Side-chain swaps in an antibody Fv against a bacterial toxin

The starting design was an antibody Fv modelled on a toxin from Gammaproteobacteria. All structures and changes in binding described here were computed, and none was measured.

Target: MPRYILSPQAQKSLLKISEYTLDNYGQQQKKPYLKMLRERMRTAAKTLDKGQERSEIKEGYYSIRAERHHIYYRVSDTHIDIIDILHQSMEPRLHL

Starting design: VH: QVQLVQSGAEVKKPGASVKVSCKASGYSLKFYEDSWVRQAPGQGLEWMGVILPLFDEEYAQKLQGRVTMTTDTSTSTAYMELRSLRSDDTAVYYCARSQSFPDFVWGQGTTVTVSS VL: DIQMTQSPSSLSASVGDRVTITCRASEDIINSLSWYQQKPGKAPKLLIYAASYLLTGVPSRFSGSGSGTDFTLTISSLQPEDFATYYCQQYWELSTFGQGTKLEIK

Folding the sequences together gives this model.
């Protein structure tokens, strides 16, 4: 049972990443990429890891890089809240 | 509140397969975690596995190769299929759905009896 | 898989007693542990998560403690409705339940 919670927006972004990767790189590239994203979120959740502080976006926000994406989240005492997953080219202040 | 309603009791012979369904009534988020747990008569709880949409399923090592968990998001229904049934697979099978840690909603349970 | 050893397997106690149930993990799970209550013929009910966090709506007489490999569920003043079987569950890697503790009220 993972100790991370995907926000509604993070769920939408994850679906878009899945569709984009499938359409542009095929199933054999999509599956390992999504697994890598999940494992980064699970690892951060297991240790309640505070990655790069992103207080310039909003107090209490953190980010970690996952290949071509950044995962934005908040850390609580018992889990992490995944705010969104943005492609590295996107400006987070416009999307968060 | 979301309720999970499971399919009815099943009686099977050794070597057969069973597929238990678990349907959400009420509003359910698009992404959720479905776990399956079984309990043999007079015994404790046994975790079987978990499925999340878009991600790989994870199964208990004991059941690897005999179990398949799937979801149909259009009907908000989860399925657990257990193959090559044995008498020690006789149990009540529960589904549990989490949309927000730590909260879980549990189905009512499905009795599967495997008798020779 | 991580093994969870729960003790005692059963106990009897009177209303008002303090009851303690323990759970030991075969490896360090930090605080990735839940406690469940199950009454006959019903699905399990979550009481405590992250070793010590009480789920909203659960009576304050229930408490959890421990970290690493050793965990404890305590009921400070046993009530008649607490007759049940209690399970610990680790969720650090996959998931595993303890074998349960049947609590009987005298």
């Amino acid at each position: 049972m993972p100790r991370y919670i995907l926000s509604p927006q993070a769920q939408k972004s994850l679906l878009k990443i899945s569709e984009y990767t499938l359409d542009n790189y095929g199933q054999q590239q999509k599956k390992p990429y999504l697994k890598m994203l999940r494992e980064r979120m699970r690892t951060a959740a297991k240790t309640l890891d505070k990655g790069q502080e992103r207080s310039e976006i909003k107090e209490g926000y953190y980010s970690i890089r996952a290949e071509r994406h950044h995962i934005y989240y908040r850390v609580s005492d018992t889990h992490i809240d995944i705010i969104d997953i943005l492609h590295q080219s996107m400006e987070p202040r416009l999307h968060l | 509140q979301v309720q999970l309603v499971q399919s009815g009791a099943e009686v099977k012979k050794p070597g057969a397969s069973v597929k238990v369904s678990c349907k959400a009534s009420g509003y359910s988020l698009k992404f959720y975690e479905d776990s399956w747990v079984r309990q043999a008569p007079g015994q404790g709880l046994e975790w079987m596995g978990v499925i999340l949409p878009l991600f790989d399923e994870e199964y208990a090592q004991k059941l690897q190769g005999r179990v398949t968990m799937t979801t149909d998001t259009s009907t908000s229904t989860a399925y657990m299929e257990l193959r090559s049934l044995r008498s020690d697979d006789t149990a009540v099978y529960y589904c549990a759905r989490s949309q927000s840690f730590p909260d879980f909603v549990w189905g009512q349970g499905t009795t599967v009896t495997v008798s020779s | 898989d991580i093994q969870m050893t729960q003790s005692p397997s059963s106990l009897s106690a009177s209303v008002g007693d303090r009851v303690t149930i323990t759970c030991r993990a075969s490896e360090d799970i930090i605080n990735s542990l839940s406690w469940y209550q199950q009454k006959p013929g019903k699905a399990p009910k979550l009481l405590i998560y992250a070793a010590s966090y009480l789920l909203t709506g659960v009576p304050s007489r229930f408490s959890g403690s421990g970290s690493g490999t050793d965990f404890t569920l305590t009921i400070s003043s046993l009530q008649p409705e607490d007759f049940a079987t209690y399970y610990c569950q680790q969720y650090w890697e996959l998931s595993t339940f303890g074998q349960g503790t049947k609590l009987e009220i005298k």

Numbering runs sequentially along each chain; H: and L: mark the binder's heavy and light chains, and unprefixed residues are the target's.

The heavy chain covered a largely hydrophobic helical surface, with H:F31 on L6, Q11, L14 and L15, H:L54 on L15 and S18, and H:F55 on L14, L34 and R38. Alongside, H:D56 formed a salt bridge with K31, and H:E58 with R38 and R42. Both chains met the target's N-terminus, while the light chain also reached K46 and the loop carrying D77 and T78. Each trial was compared with the best design so far, called the reference, initially this one.

Trial 1. With H:S100R + L:Y91K, predicted affinity fell. The ring of L:Y91 had rested on M1 and R3, and H:S100 in CDR-H3 had grazed I5; neither replacement kept a steady contact. Losing the ring and adding positive charge near R3 were both plausible costs.

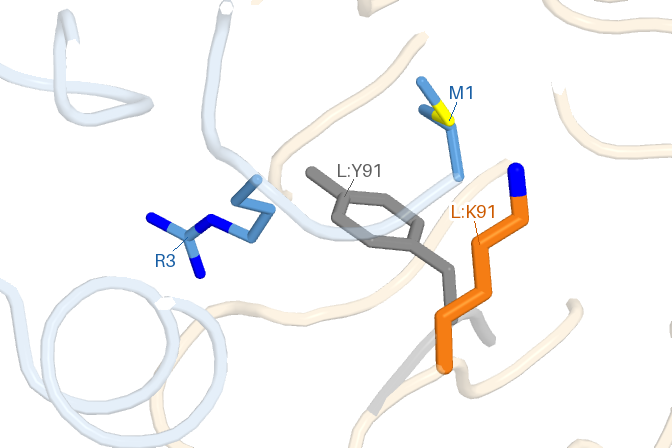
L:Y91K beside M1 and R3, with the old side chain gray, the new one orange and target residues blue. Each close-up shows one of several predicted models, with close polar atoms joined by dashes; the text counts only contacts that most of the models share.

Trial 2. L:Y49F + L:A50V left the modelled interaction essentially unchanged. The framework ring and its CDR-L2 neighbour lay against T78 before and after, although L:Y53 lost its hydrogen bond to D77. The site apparently tolerated a missing hydroxyl and slightly more bulk, but the reference stayed.

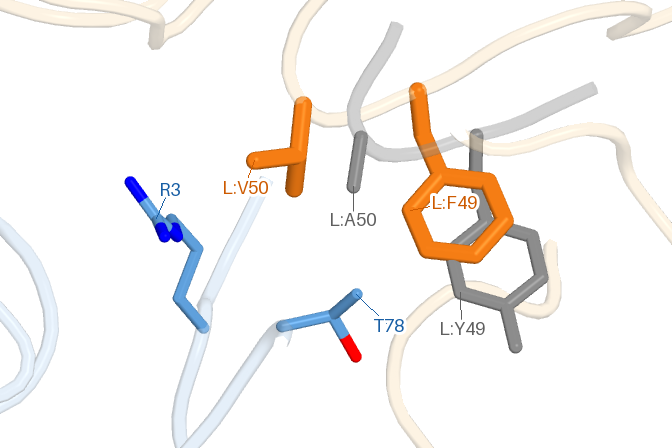
L:A50V and L:Y49F with R3 and T78.

Trial 3. H:L29I + H:E58V + L:S32D came out behind in the prediction, and the complex could not be placed reliably. H:L29 had only brushed Q11, and L:S32 had hydrogen-bonded to R3. Valine could not reproduce the salt bridges of H:E58, a possible cost that could not be separated from the other swaps.

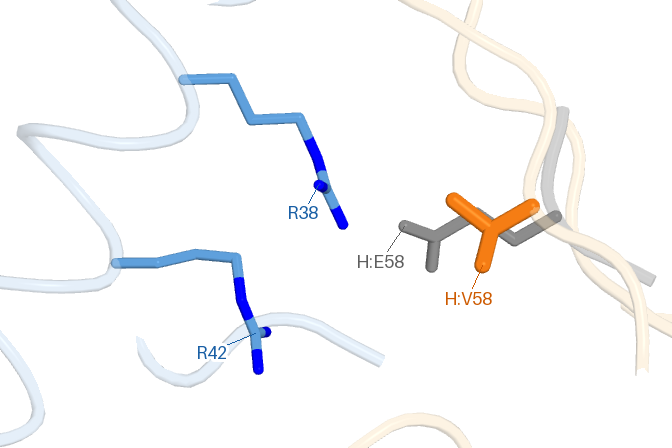
H:E58V with R38 and R42.

Trial 4. Predicted affinity dropped steeply with H:E33T + L:S32T + L:L94V. All three positions had bordered the N-terminus: H:E33 against M1 and P2, L:S32 bonded to R3, and L:L94 just reaching M1. Beta-branched side chains may have fitted poorly here, but no trustworthy pose emerged to show it.

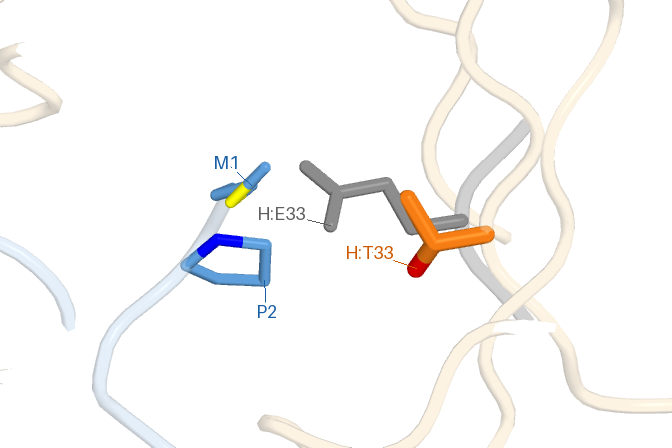
H:E33T with M1 and P2.

Trial 5. The modelled interaction got weaker with H:E58Y + L:N31Q. Tyrosine lay along R38 and hydrogen-bonded to R38 and E39, removing a clash of like charges with E39 but giving up the salt bridges. In CDR-L1, the longer glutamine lost the hydrogen bond that L:N31 had made to R3. H:E33 also left M1, and L:W92 lost its backbone hydrogen bond to K46, so the losses seemed to outweigh the new contacts.

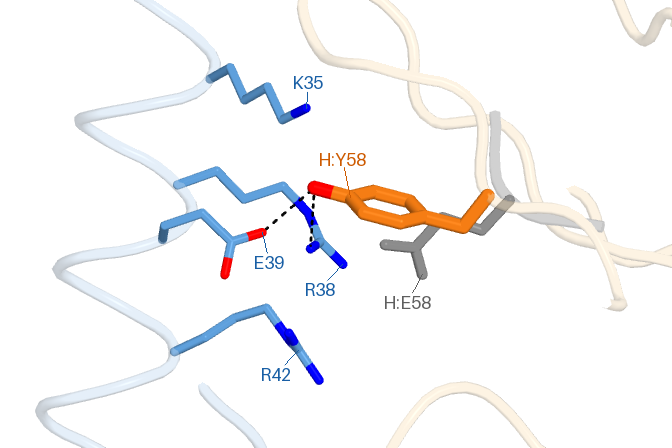
H:E58Y among K35, R38, E39 and R42.

Trial 6. H:D56N + H:F101L + L:A50L ranked far lower, with no dependable pose. Asparagine removed the charge that had paired with K31, H:F101 had only skimmed P2, I5 and T78, and leucine added bulk where L:A50 met T78. Lost attraction or crowding could each have contributed.

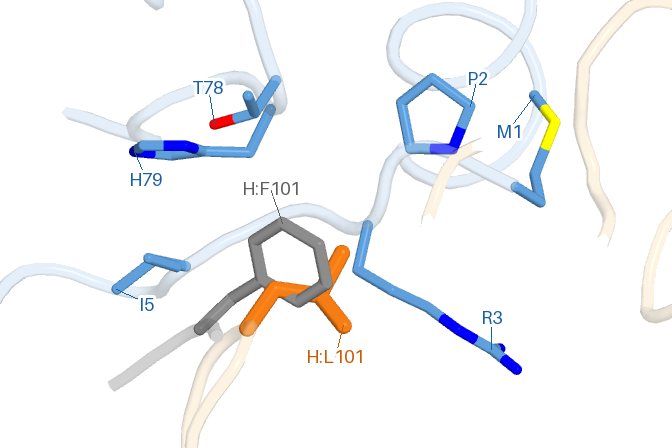
H:F101L near M1, P2, I5, T78 and H79.

Trial 7. Predicted affinity held about level with H:E58Q + L:S32D, and the reference stayed. Glutamine gave up the salt bridges to R38 and R42 and merely grazed R38. Aspartate turned the hydrogen bond with R3 into a salt bridge, while L:Y91 lost touch with R3. A charge pair gained at one site may have offset those lost at the other.

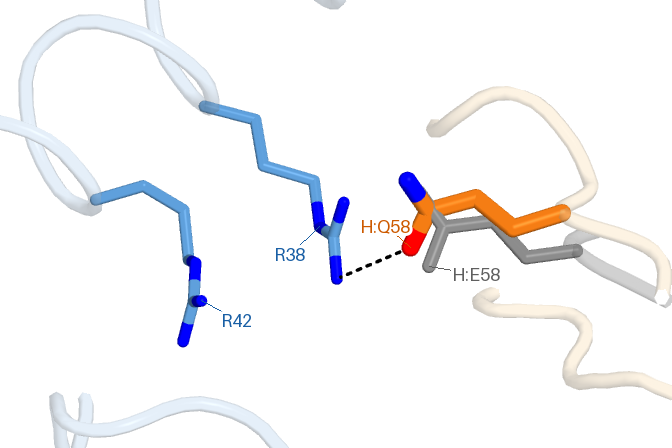
H:E58Q with R38 and R42.

Trial 8. H:F31Q + L:Y91L came out behind in the prediction. Both swaps removed aromatic rings, one covering L6, Q11, L14 and L15 from CDR-H1, the other M1 and R3 from CDR-L3. Polar glutamine seemed a poor match for a leucine-rich surface, though the pose was too uncertain to confirm this.

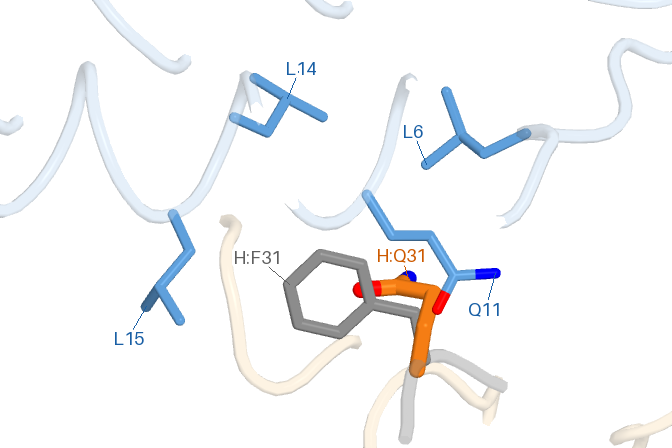
H:F31Q facing L6, Q11, L14 and L15.

Trial 9. H:D56W + L:N31D ranked about the same and was not kept. Tryptophan traded the K31 salt bridge for packing on L14, L34 and R38, while the new aspartate failed to hold R3. The binder shifted: H:E57 took over K31 and H:F55 left R38 and reached L15, but H:F31 lost L14 and H:E33 lost M1. Contacts appeared to be redistributed with little net gain.

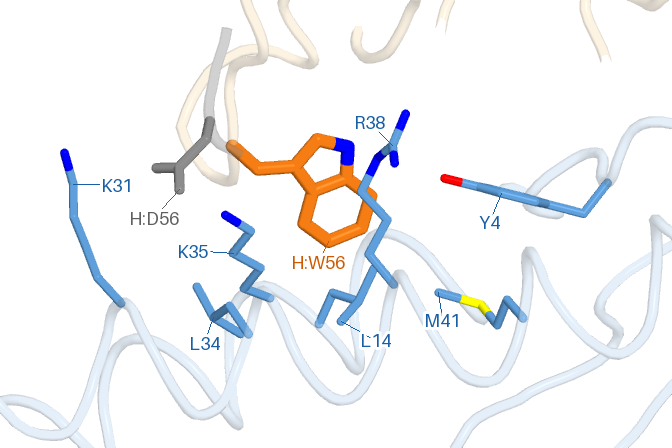
H:D56W near L14, K31, L34 and R38.

Trial 10. The modelled interaction became much weaker with H:F31L + L:S32D + L:A50M, and no reliable pose was found. Leucine kept H:31 hydrophobic but lacked the broad face that had covered the target's leucines, and methionine put a long chain beside T78. L:S32D, next to R3, had been tolerated in trial 7, which cast more suspicion on the other two.

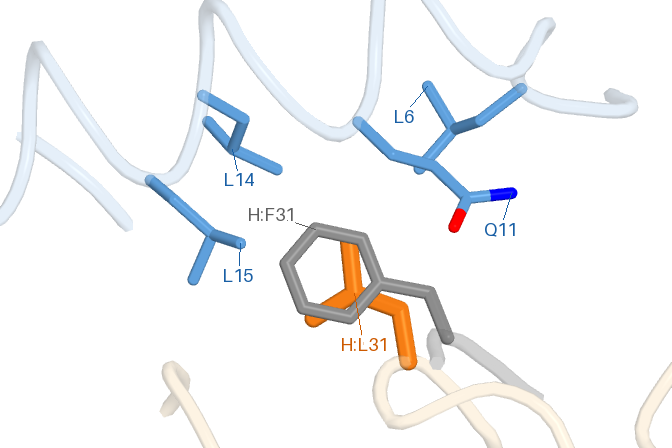
H:F31L facing L6, Q11, L14 and L15.

Trial 11. With H:E58R + H:S100V + L:A50K, predicted affinity fell sharply and the binding position became uncertain. Arginine reversed the charge facing R38 and R42, making repulsion likely. Valine altered a marginal contact with I5, and lysine brought length and charge to the small position against T78, so the cause remained unassigned.

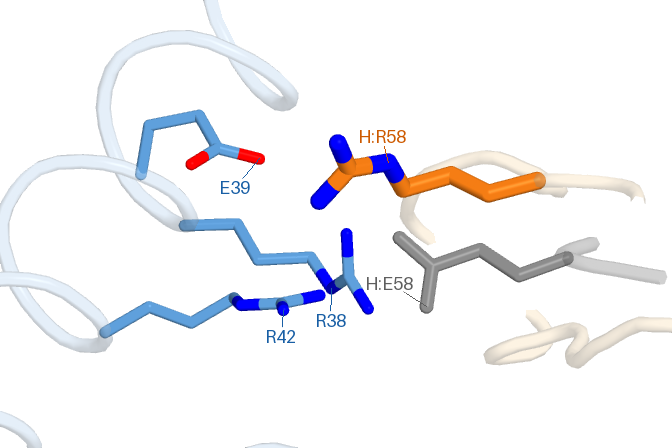
H:E58R with R38, E39 and R42.

Trial 12. H:F55W + L:Y91R finished far behind in the prediction, without a credible pose. The bigger indole may not have fitted where H:F55 had sat among L14, L34 and R38. Arginine, like lysine in trial 1, replaced the ring on M1 and R3 with a charge that R3 might repel.

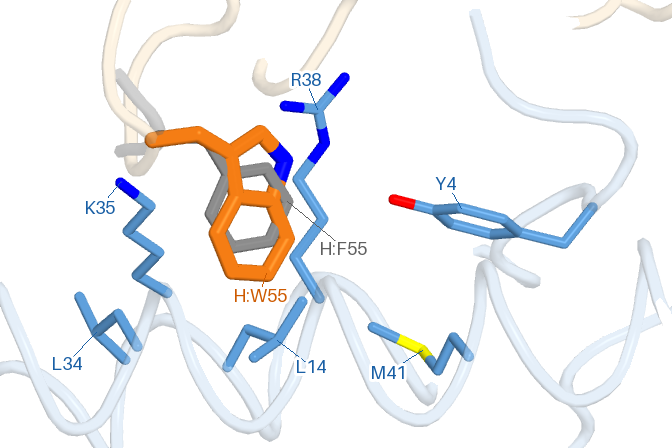
H:F55W among Y4, L14, L34, R38 and M41.

Trial 13. H:F55L + L:Y49W + L:A50L ranked much lower and gave no settled pose. Leucine offered less surface to L14, L34 and R38, while both light-chain swaps enlarged residues lying on T78. Together with trial 12, this hinted that phenylalanine's shape suited H:55, although crowding at T78 could also have explained the result.

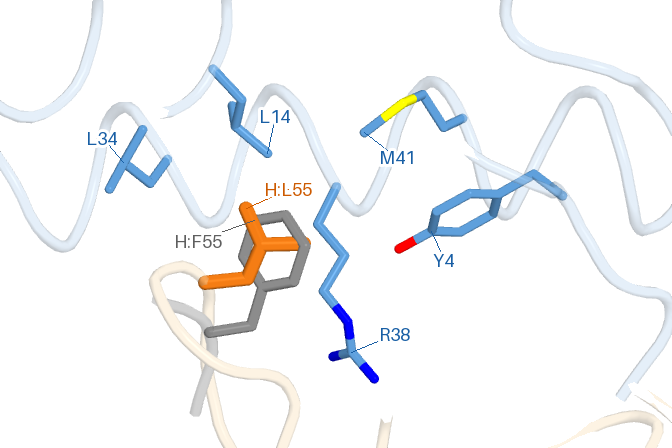
H:F55L among Y4, L14, L34, R38 and M41.

Trial 14. Predicted affinity rose with H:K30G + H:V50W, which became the reference. H:K30 had lightly touched Q11 and L15, and glycine made no steady contact. H:V50 had no lasting partner, whereas tryptophan just reached R38 and R42. These faint contacts did not explain the gain; glycine may have eased the CDR-H1 backbone, or tryptophan supported CDR-H2.

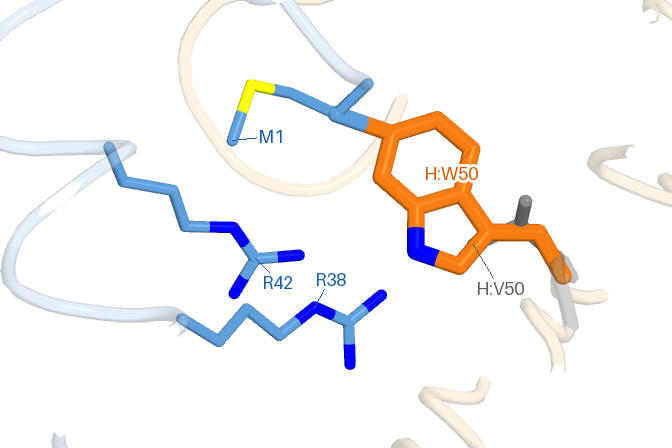
H:V50W with M1, R38 and R42.

Trial 15. Against the new reference, H:L54F + H:F101P + L:N31D made the modelled interaction weaker. Phenylalanine lay on Q11 and L14, where leucine had covered L14, L15 and S18. Proline met M1 and H79 instead of I5, while H:S98 gained P2 and H:S100 gained I5. Aspartate again failed to keep the L:N31 bond to R3, although it had appeared without net cost in trial 9.

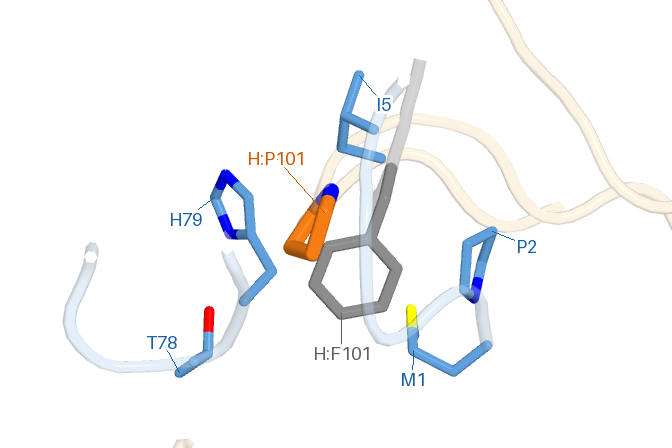
H:F101P near M1, P2, I5, T78 and H79.

Trial 16. H:F31Y + H:L54F + H:F101P came out ahead in the prediction and was kept. H:31 moved from L6, Q11 and L14 to P2, I5 and L6, while H:F54 left S18 and spread across L6, Q11, L14 and L15. Proline retained I5 and added H79. H:L52 gained R38, and H:S98 and L:Y49 gained M1, although H:D56 lost a backbone hydrogen bond to R38 and H:E58 its salt bridge to R42. The two rings seemed to share the hydrophobic surface well. Since this differed from trial 15 in both having H:Y31 and retaining L:N31, no single swap could take the credit.

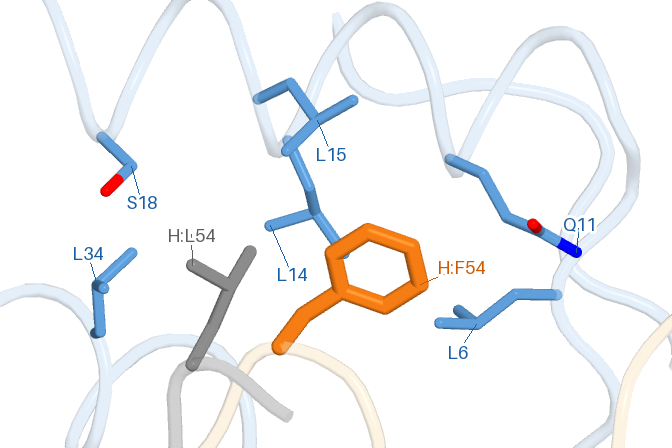
H:L54F against L6, Q11, L14, L15, S18 and L34.

The best design came from trial 16, carried H:K30G + H:F31Y + H:V50W + H:L54F + H:F101P, and ranked far higher than the start, with a confidently predicted interface.

Final design: VH: QVQLVQSGAEVKKPGASVKVSCKASGYSLGYYEDSWVRQAPGQGLEWMGWILPFFDEEYAQKLQGRVTMTTDTSTSTAYMELRSLRSDDTAVYYCARSQSPPDFVWGQGTTVTVSS VL: DIQMTQSPSSLSASVGDRVTITCRASEDIINSLSWYQQKPGKAPKLLIYAASYLLTGVPSRFSGSGSGTDFTLTISSLQPEDFATYYCQQYWELSTFGQGTKLEIK

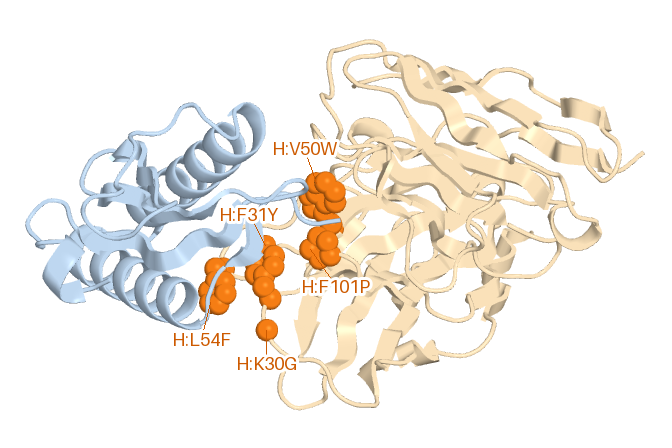
The final complex, with the target pale blue, the binder pale orange and side chains that differ from the start as orange spheres.

For this target, the predictions favored aromatic cover of the hydrophobic surface: H:Y31 on P2, I5 and L6, H:F54 across L6, L14 and L15, and H:F55 among Y4, L14, L34, R38 and M41. Acidic residues suited the basic rim, with H:D56 at K31, H:E58 at R38 and L:E93 at R42, though individual salt bridges could be traded. The N-terminus took H:E33, H:S98 and the rings of L:Y91 and L:W92, with L:S32 hydrogen-bonding to R3. Around D77 to H79, the favored arrangement was L:Y49 and L:Y53 with a small L:50 and a compact H:P101. H:G30 and H:W50 helped as a pair despite little direct contact.

The predictions disfavored designs that removed the ring at H:31 or L:91, resized H:F55, placed positive charge opposite the target's arginines, or put anything larger than valine at L:50. Because every swap was tried in combination, these preferences were inferences from the overall pattern.